# Nanobody variants against a bacterial gamma-butyrobetaine hydroxylase-like protein

The target was a bacterial gamma-butyrobetaine hydroxylase-like N-terminal domain-containing protein.

Target sequence: MEKHIPVEINHVKAQRLVRITWDDGHVGDYPLEHLRGYCPCALCQGHDAALGTKFISVPGVGLQTIAPVGNYAVEFHWQDGHSTGIYSYDYLRSLCPCAACVSEQESE

Starting nanobody (VHH) binder, numbered sequentially: QLQLVESGGGLVQAGGSMRLSCAASREISKYHIGWHRQAPGKQRELVAKIFFDLIDYADSVKGRFTISRDNTKNTVYLQMNSLKVEDTAVYYCAARLHFQEYIYWGQGTQVTVSS

A model of the two together, with the target as the first chain:
């Protein structure tokens, strides 16, 4: 029911991360390799028999552009030419690697 | 703990349809959810998975099975069409948080497809 919406998405080039500020005040720092590694497109995720999303290591990946997709997602245009992943805001929130978000996934 | 309870299994003739349900004891919107199956003498295999808008199927069920969820009911479904005898198995609902390795499993529901 509750939907979190980014109020700001910044490519912080010097730190090689994307910073997302959410409407609930949360700030998430996403390293470029983290975003690229969890690309949700069919080519990156296809044919994985395990429950979960596949992580693909692309060390040193560069980000070219962040483009909106409707009012619910973004796509990242990577310098390696990859751009087929559509990252919904819900997916991005679920990927937040900060200690608080990771620890919130610990359930009883 | 998250608890998962499957229902909807039973006996069905080949070519028929069946819908399985997986009721969760709490909100599951942040979980990777999967349907797995295990036929006698075989290893458990993933047949369908869903995580937000990401859906994938095993090749053996593509075009015949559809996974869906209703977050307001904390329930995940597996619609099975054009059933074959080789679909006979115990079907399990499974859930996993993205950064966790632990998988919660249901008790399973038997699906038997007769020729």
């Amino acid at each position: 029911m509750e939907k979190h919406i980014p109020v700001e998405i910044n490519h912080v080039k010097a730190q090689r991360l994307v910073r997302i500020t959410w409407d609930d005040g949360h700030v998430g720092d996403y390293p470029l390799e983290h975003l690229r590694g969890y690309c949700p497109c069919a080519l990156c995720q296809g044919h994985d028999a395990a429950l979960g999303t596949k992580f693909i290591s692309v060390p040193g990946v560069g980000l070219q552009t962040i483009a909106p997709v409707g009012n619910y997602a973004v796509e990242f245009h990577w310098q390696d030419g990859h751009s087929t992943g559509i990252y919904s805001y819900d997916y991005l929130r679920s990927l937040c690697p900060c200690a608080a978000c990771v620890s919130e996934q610990e359930s009883e | 703990q998250l608890q998962l309870v499957e229902s909807g299994g039973g006996l069905v003739q080949a070519g028929g349809s069946m819908r399985l349900s997986c009721a969760a004891s709490r909100e599951i919107s942040k979980y990777h959810i999967g349907w797995h199956r295990q036929a006698p003498g075989k290893q458990r295999e993933l047949v369908a998975k869903i995580f937000f808008d990401l859906i994938d199927y095993a090749d053996s069920v593509k075009g015949r099975f559809t996974i869906s969820r209703d977050n307001t009911k904390n329930t995940v479904y597996l619609q099975m069409n054009s059933l074959k005898v080789e679909d006979t198995a115990v079907y399990y609902c499974a859930a996993r948080l993205h950064f966790q390795e632990y998988i919660y499993w249901g008790q399973g529901t038997q699906v038997t497809v007769s020729s």

Nothing was measured in the laboratory: a prediction model computed every structure, and each outcome rested on its assessment of the interface.

## Threonine in place of His32

Carrying threonine in place of His32, the binder formed a predicted interaction weaker than that of the starting design, which served as the reference until a candidate surpassed it. In CDR1, the histidine lay against the target loop of Leu51, Gly52 and Thr53. The candidate could not be placed reliably on the target, perhaps because threonine was too small to cover that loop.

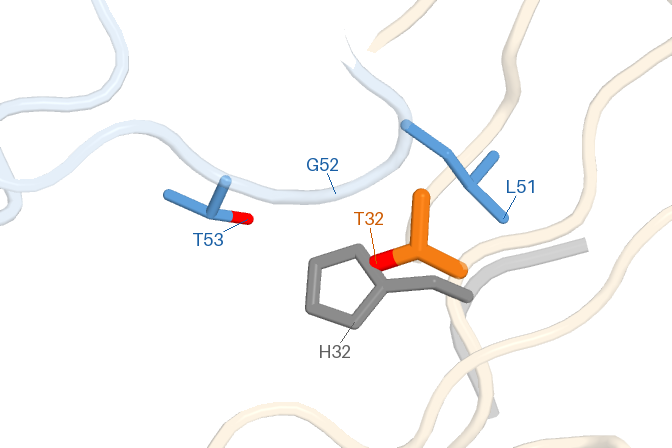
Threonine (orange) in place of the binder's His32 (gray), with target Leu51, Gly52 and Thr53 (blue). Each close-up shows one of several predicted models, with close polar atoms joined by dashes; the description keeps to bonds found in a majority of the models.

## Tyrosine in place of Arg96

In predicted binding, the candidate with tyrosine in place of Arg96 underperformed the reference. This CDR3 arginine rested against target Leu51 and hydrogen-bonded to its backbone. No dependable arrangement emerged with tyrosine, whose rigid ring may have been unable to serve both roles.

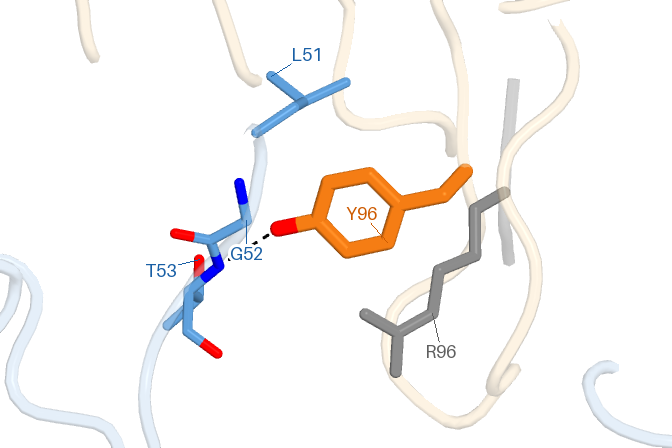
Tyrosine in place of Arg96, with target Leu51, Gly52 and Thr53.

## Leucine in place of Phe51 and glutamine in place of Phe99

The computed binding call for leucine in place of Phe51 with glutamine in place of Phe99 was a loss. Phe51 in CDR2 had contacted target Tyr91, while Phe99 in CDR3 sat among target His34, Leu95, Val102 and Gln105. The candidate's placement was uncertain. Removing both rings probably cost nonpolar packing, although neither mutation could be blamed individually.

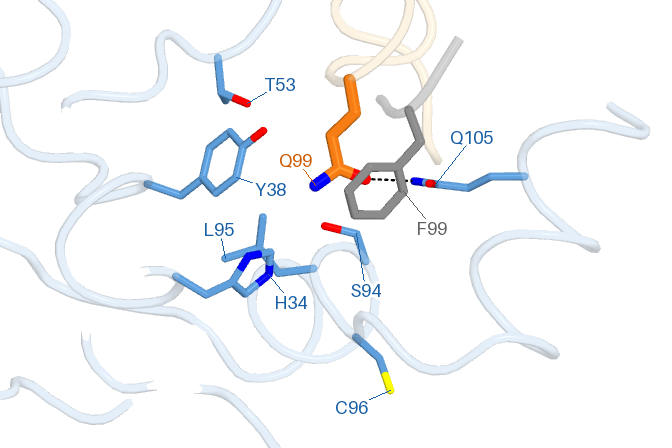
Glutamine in place of Phe99, with target residues including His34, Leu95 and Gln105.

## Tyrosine in place of Phe99

Against the target, the form with tyrosine in place of Phe99 was predicted to perform far better than the reference. The ring kept its neighbours, and the backbone hydrogen bond to target Gln105 persisted. Tyrosine added hydrogen bonds to target His34 and the Leu95 backbone, along with packing against Cys96. Its hydroxyl thus appeared to satisfy polar groups bordering a site that already suited a ring.

Elsewhere, binder Tyr31 gained a hydrogen bond to target Glu108, binder Phe51 reached target Thr53 and Leu95, and binder Leu54 lost contact with target Tyr91. This candidate became the reference.

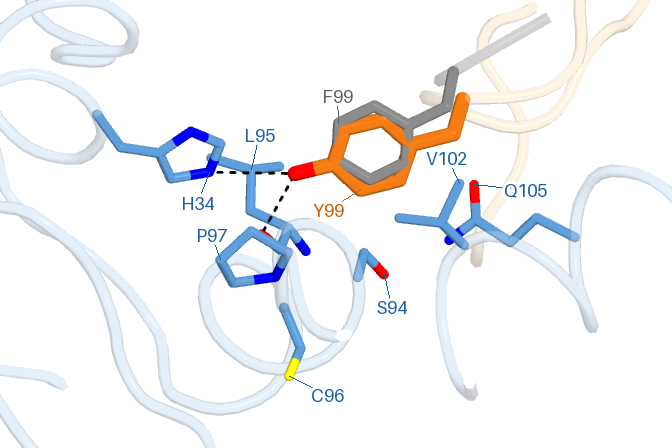
Tyrosine in place of Phe99, with target residues including His34, Leu95, Cys96 and Gln105.

## Arginine in place of Ala94

Introduced into the reference, arginine in place of Ala94 produced a loss in predicted binding. The alanine, at the base of CDR3, only grazed target Leu51, whereas arginine packed against it. However, binder Asp56 and Tyr104 lost their hydrogen bonds to the target backbone at Asp48 and Glu108, respectively. Accommodating the long side chain may have cost more than the new contact returned.

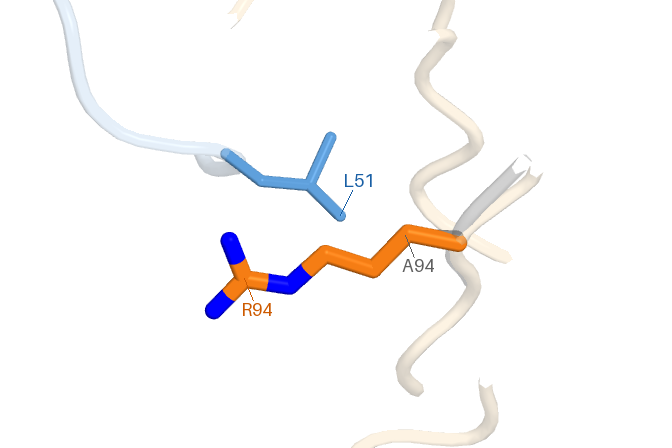
Arginine in place of Ala94, with target Leu51.

## Phenylalanine in place of His32

In this binder, phenylalanine in place of His32 sharply reduced predicted binding. Histidine's fit against target Leu51, Gly52 and Thr53 gave way to an uncertain complex. An aromatic ring alone seemed insufficient, suggesting that histidine's smaller size or polar nitrogens mattered.

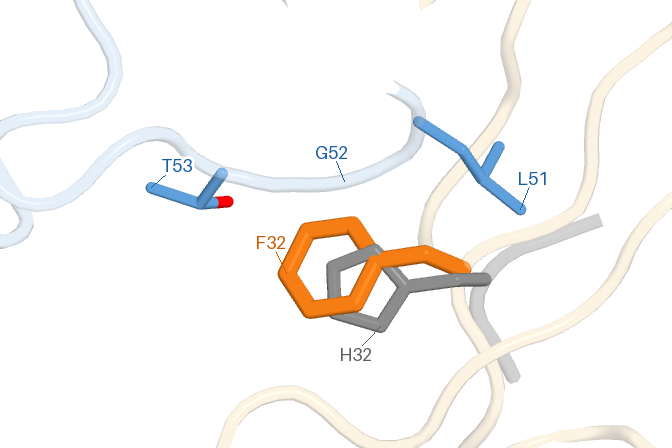
Phenylalanine in place of His32, with target Leu51, Gly52 and Thr53.

## Histidine in place of Phe52 and isoleucine in place of Tyr99

Carrying histidine in place of Phe52 and isoleucine in place of Tyr99, the binder formed a modelled interaction far weaker than that of the reference. Phe52 in CDR2 had covered Asp90, Tyr91 and Ser94 on a target helix. Histidine made that position more polar, while isoleucine removed the ring and hydroxyl facing target His34 and Leu95. No reliable complex was obtained, and either mutation could have contributed.

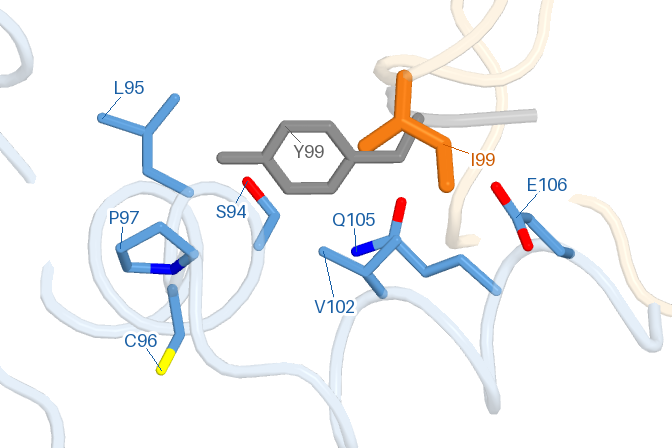
Isoleucine in place of Tyr99, with target residues including Leu95, Val102 and Gln105.

## Valine in place of Tyr99

The candidate with valine in place of Tyr99 greatly underperformed the reference in predicted binding. Its contacts could not be established, but a short, branched side chain would probably leave much of the space between target His34, Leu95 and Val102 empty. Valine also lacked a hydroxyl to maintain tyrosine's side-chain hydrogen bonds.

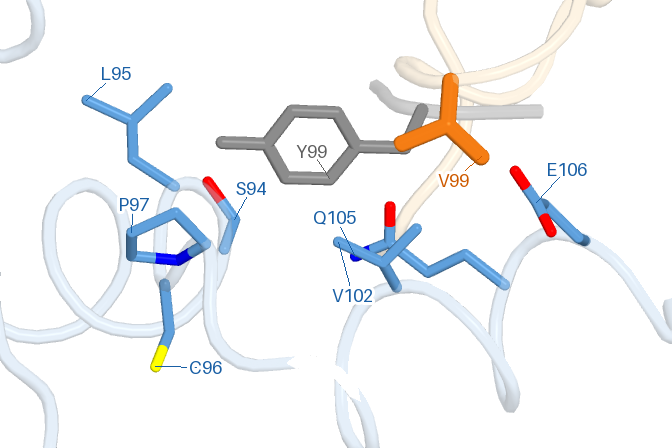
Valine in place of Tyr99, with target residues including Leu95, Val102 and Gln105.

## Isoleucine in place of His32

The computed binding call for isoleucine in place of His32 was a large loss. As with threonine and phenylalanine, the binder found no well-defined position. Small polar, aromatic and aliphatic replacements had all fared worse, suggesting that the target loop from Leu51 to Thr53 preferred histidine's combination of flatness and polarity.

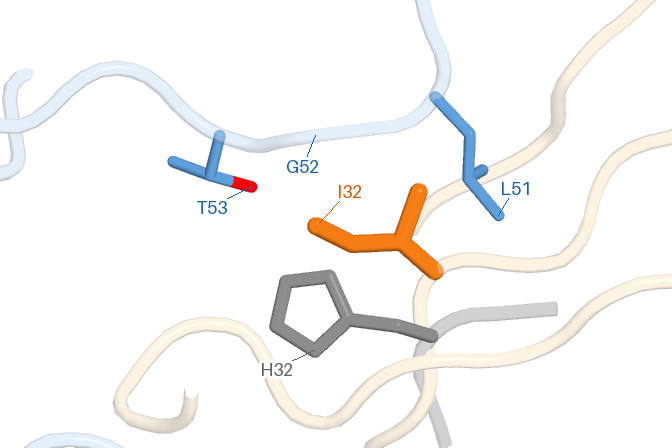
Isoleucine in place of His32, with target Leu51, Gly52 and Thr53.

## Valine in place of both Ala94 and Tyr99

The form with valine in place of both Ala94 and Tyr99 was predicted to perform far worse than the reference. Its geometry was too uncertain to show whether the larger residue 94 approached target Leu51 more closely. Valine at binder position 99 had caused a large loss alone, and the accompanying mutation did not rescue it.

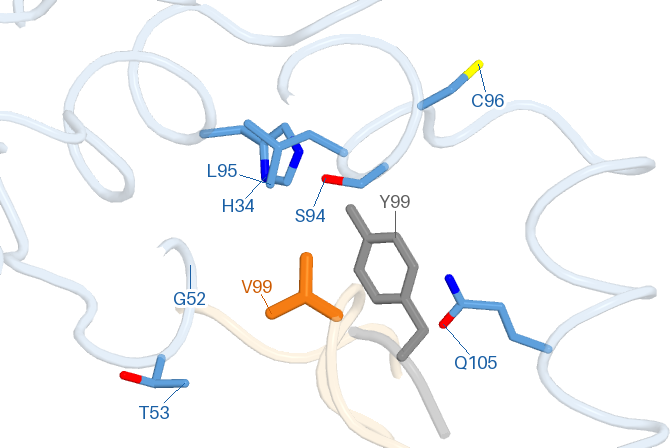
Valine in place of Tyr99, with target residues including His34, Leu95 and Gln105.

## Leucine in place of His98

Introduced into the reference, leucine in place of His98 produced a loss in modelled binding. This CDR3 position retained its packing against target Tyr38 and Leu95 and its backbone hydrogen bond to Gln105, and it additionally touched Thr53. Binder His32 gained hydrogen bonds to target Thr53, and binder Tyr99 reached target Tyr38, although binder Phe51 lost contact with target Thr53 and Leu95. These mixed changes did not clearly explain the loss.

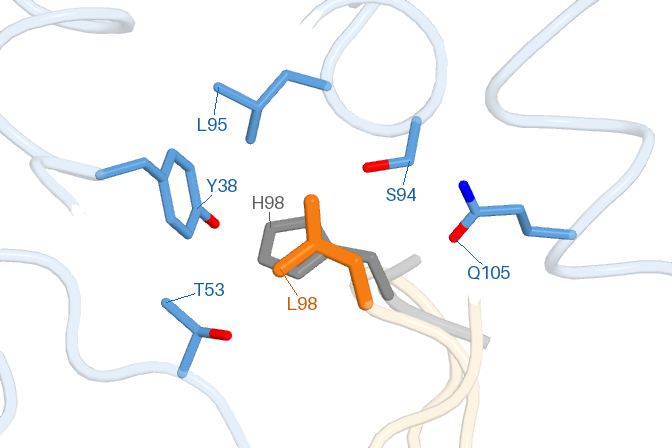
Leucine in place of His98, with target residues including Tyr38, Thr53, Leu95 and Gln105.

## Tryptophan in place of Tyr99

In this binder, tryptophan in place of Tyr99 reduced predicted binding. The larger ring preserved tyrosine's packing and extended to target Pro97, but exchanged the hydrogen bonds to target His34 and Leu95 for one to the Cys96 backbone. Among other shifts, binder Gln100 lost its hydrogen bond to the target's Glu108 backbone. Extra surface apparently did not compensate for a well-placed hydroxyl, although the loss was milder than with valine.

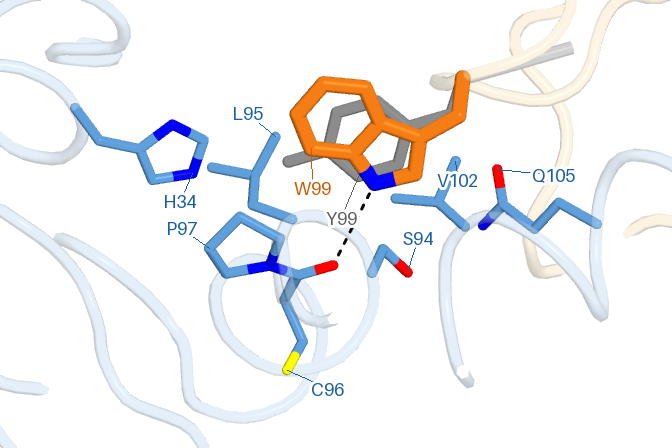
Tryptophan in place of Tyr99, with target residues including His34, Leu95, Cys96 and Pro97.

## Asparagine in place of Lys30

Carrying asparagine in place of Lys30, the binder formed a predicted interaction far weaker than that of the reference. This CDR1 lysine had only brushed target Ser94, yet the candidate could not be positioned with confidence. So marginal a contact did not account for the effect.

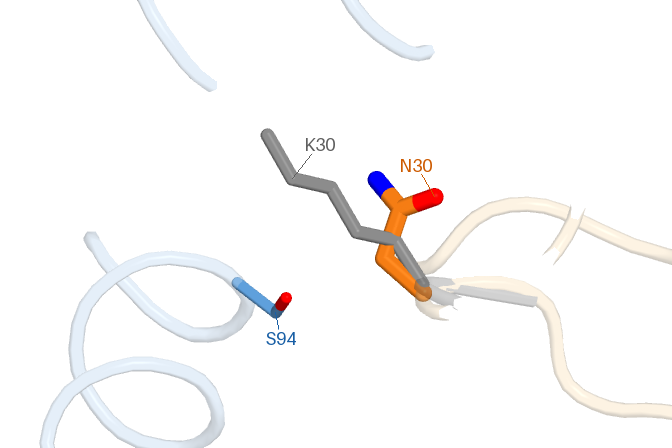
Asparagine in place of Lys30, overlaid on the reference's pose, with target Ser94.

## Threonine in place of Ile33 and arginine in place of Leu97

The candidate with threonine in place of Ile33 and arginine in place of Leu97 outperformed the reference in predicted binding. Residue 33 in CDR1 scarcely met target Leu51 in either form. In CDR3, arginine kept leucine's packing against target Gln105 and Glu108 and added a salt bridge to the latter. Binder Leu54 regained target Tyr91 but left Gln45, while binder His36 and Phe51 lost contact with target Leu51 and Leu95, respectively.

Charge pairing was a plausible source of the gain, but neither mutation was tested alone. Both were carried into the new reference.

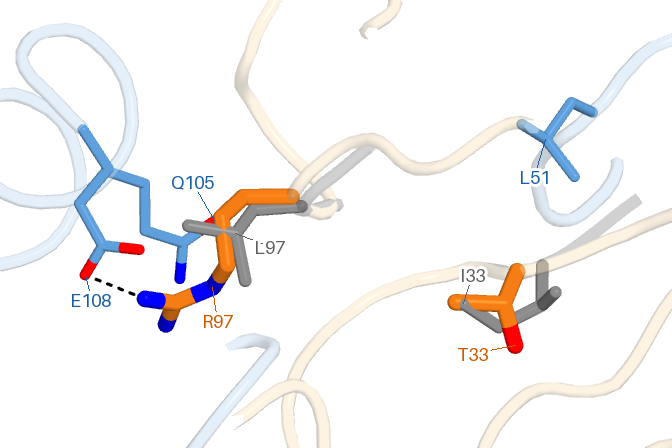
Arginine in place of Leu97 and threonine in place of Ile33, with target Leu51, Gln105 and Glu108.

## Asparagine in place of Tyr57 and phenylalanine in place of Arg96

The computed binding call for asparagine in place of Tyr57 with phenylalanine in place of Arg96 was a large loss. Tyr57 in CDR2 had no consistent target contact, whereas Arg96 donated a hydrogen bond to the target's Leu51 backbone that a phenyl ring could not supply. The poorly defined complex recalled the result with tyrosine at position 96, although an indirect effect of residue 57 remained possible.

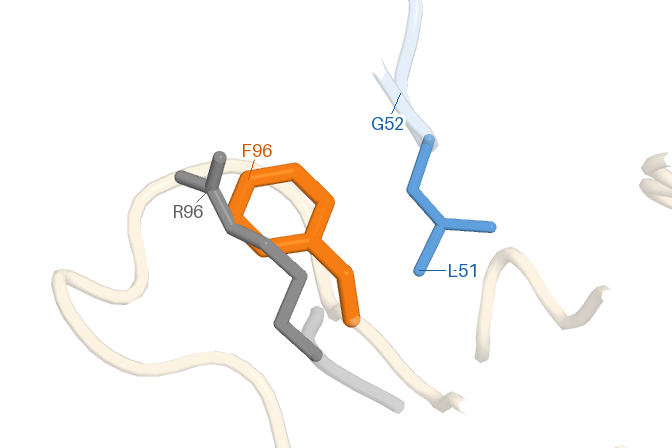
Phenylalanine in place of Arg96, with target Leu51 and Gly52.

## Tyrosine in place of Arg97

Against the target, the form with tyrosine in place of Arg97 was predicted to perform far worse than the reference. The mutation removed the charge paired with target Glu108 and left no trustworthy pose. Because neutral leucine had earlier supported a defined complex, the ring's shape may also have been unsuitable beside target Gln105 and Glu108.

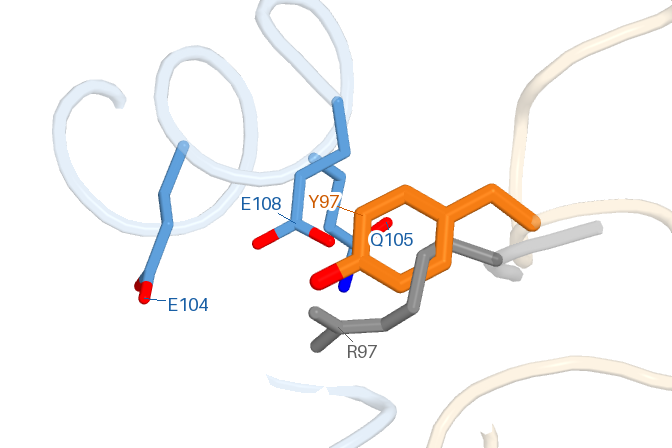
Tyrosine in place of Arg97, with target Glu104, Gln105 and Glu108.

## Tyrosine in place of Leu54

Introduced into the reference, tyrosine in place of Leu54 produced a gain in predicted binding. Like leucine, this CDR2 tyrosine lay against target Pro40 and Tyr91, but it also hydrogen-bonded to the target backbone at Ile86 and Ser88. As at binder position 99, the benefit probably came from preserving the packing while reaching nearby polar groups. The mutation was retained.

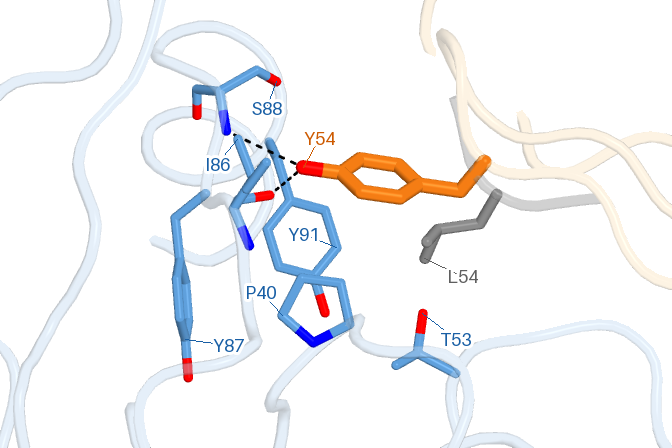
Tyrosine in place of Leu54, with target residues including Pro40, Ile86, Ser88 and Tyr91.

## Tyrosine in place of Lys49

In this binder, tyrosine in place of Lys49 greatly reduced predicted binding. The CDR2 lysine had formed a salt bridge with target Asp48 and hydrogen bonds to the Ala50 and Gly52 backbone. Tyrosine offered only packing against target Leu51 and Gly52. Elsewhere, binder His36 and Tyr54 gained packing contacts, while binder Leu46, Phe52 and Tyr104 each lost some. Nonpolar contact seemed a poor substitute for a charged amine engaging this loop.

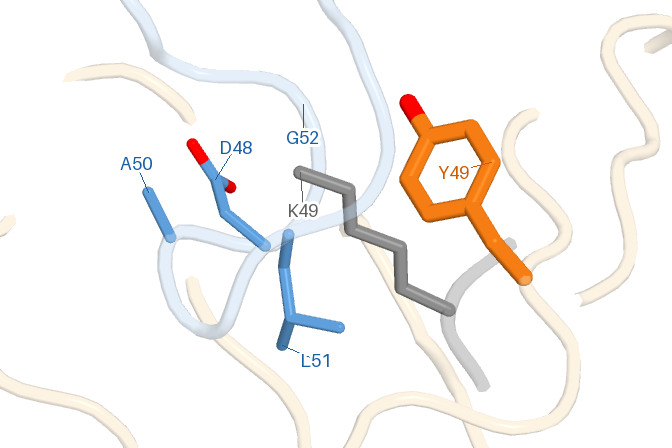
Tyrosine in place of Lys49, with target Asp48, Ala50, Leu51 and Gly52.

## The combined mutations

The best design overall carried threonine in place of Ile33, tyrosine in place of Leu54, arginine in place of Leu97 and tyrosine in place of Phe99. Its interface was modelled with confidence, and its predicted binding was far better than that of the starting design.

Final sequence: QLQLVESGGGLVQAGGSMRLSCAASREISKYHTGWHRQAPGKQRELVAKIFFDYIDYADSVKGRFTISRDNTKNTVYLQMNSLKVEDTAVYYCAARRHYQEYIYWGQGTQVTVSS

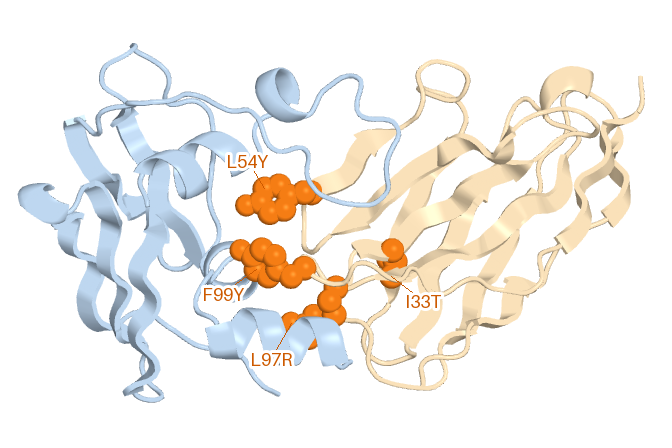
The final complex, with the target pale blue, the binder pale orange and the mutated side chains as orange spheres.

## What the predictions favored

Along the target loop from Asp48 to Thr53, the predictions favored polar binder residues: a compact histidine at 32, lysine at 49 for charge pairing and backbone hydrogen bonds, and arginine at 96 beside target Leu51. Against the target's helices, they favored tyrosine at binder positions 54 and 99, each combining packing with hydrogen bonds, and histidine over leucine at 98. Arginine at 97, introduced together with threonine at 33, complemented target Glu108. Binder Phe51 and Phe52 supplied aromatic packing around target Tyr91, although neither was varied alone.

The predictions argued against replacing binder His32 or Lys30, against aromatic rings at 49, 96 or 97, against arginine at 94, and against aliphatic or oversized side chains at 99. Added packing alone was not enough; the favored candidates kept the existing packing at the mutated positions and added a hydrogen bond or salt bridge to it.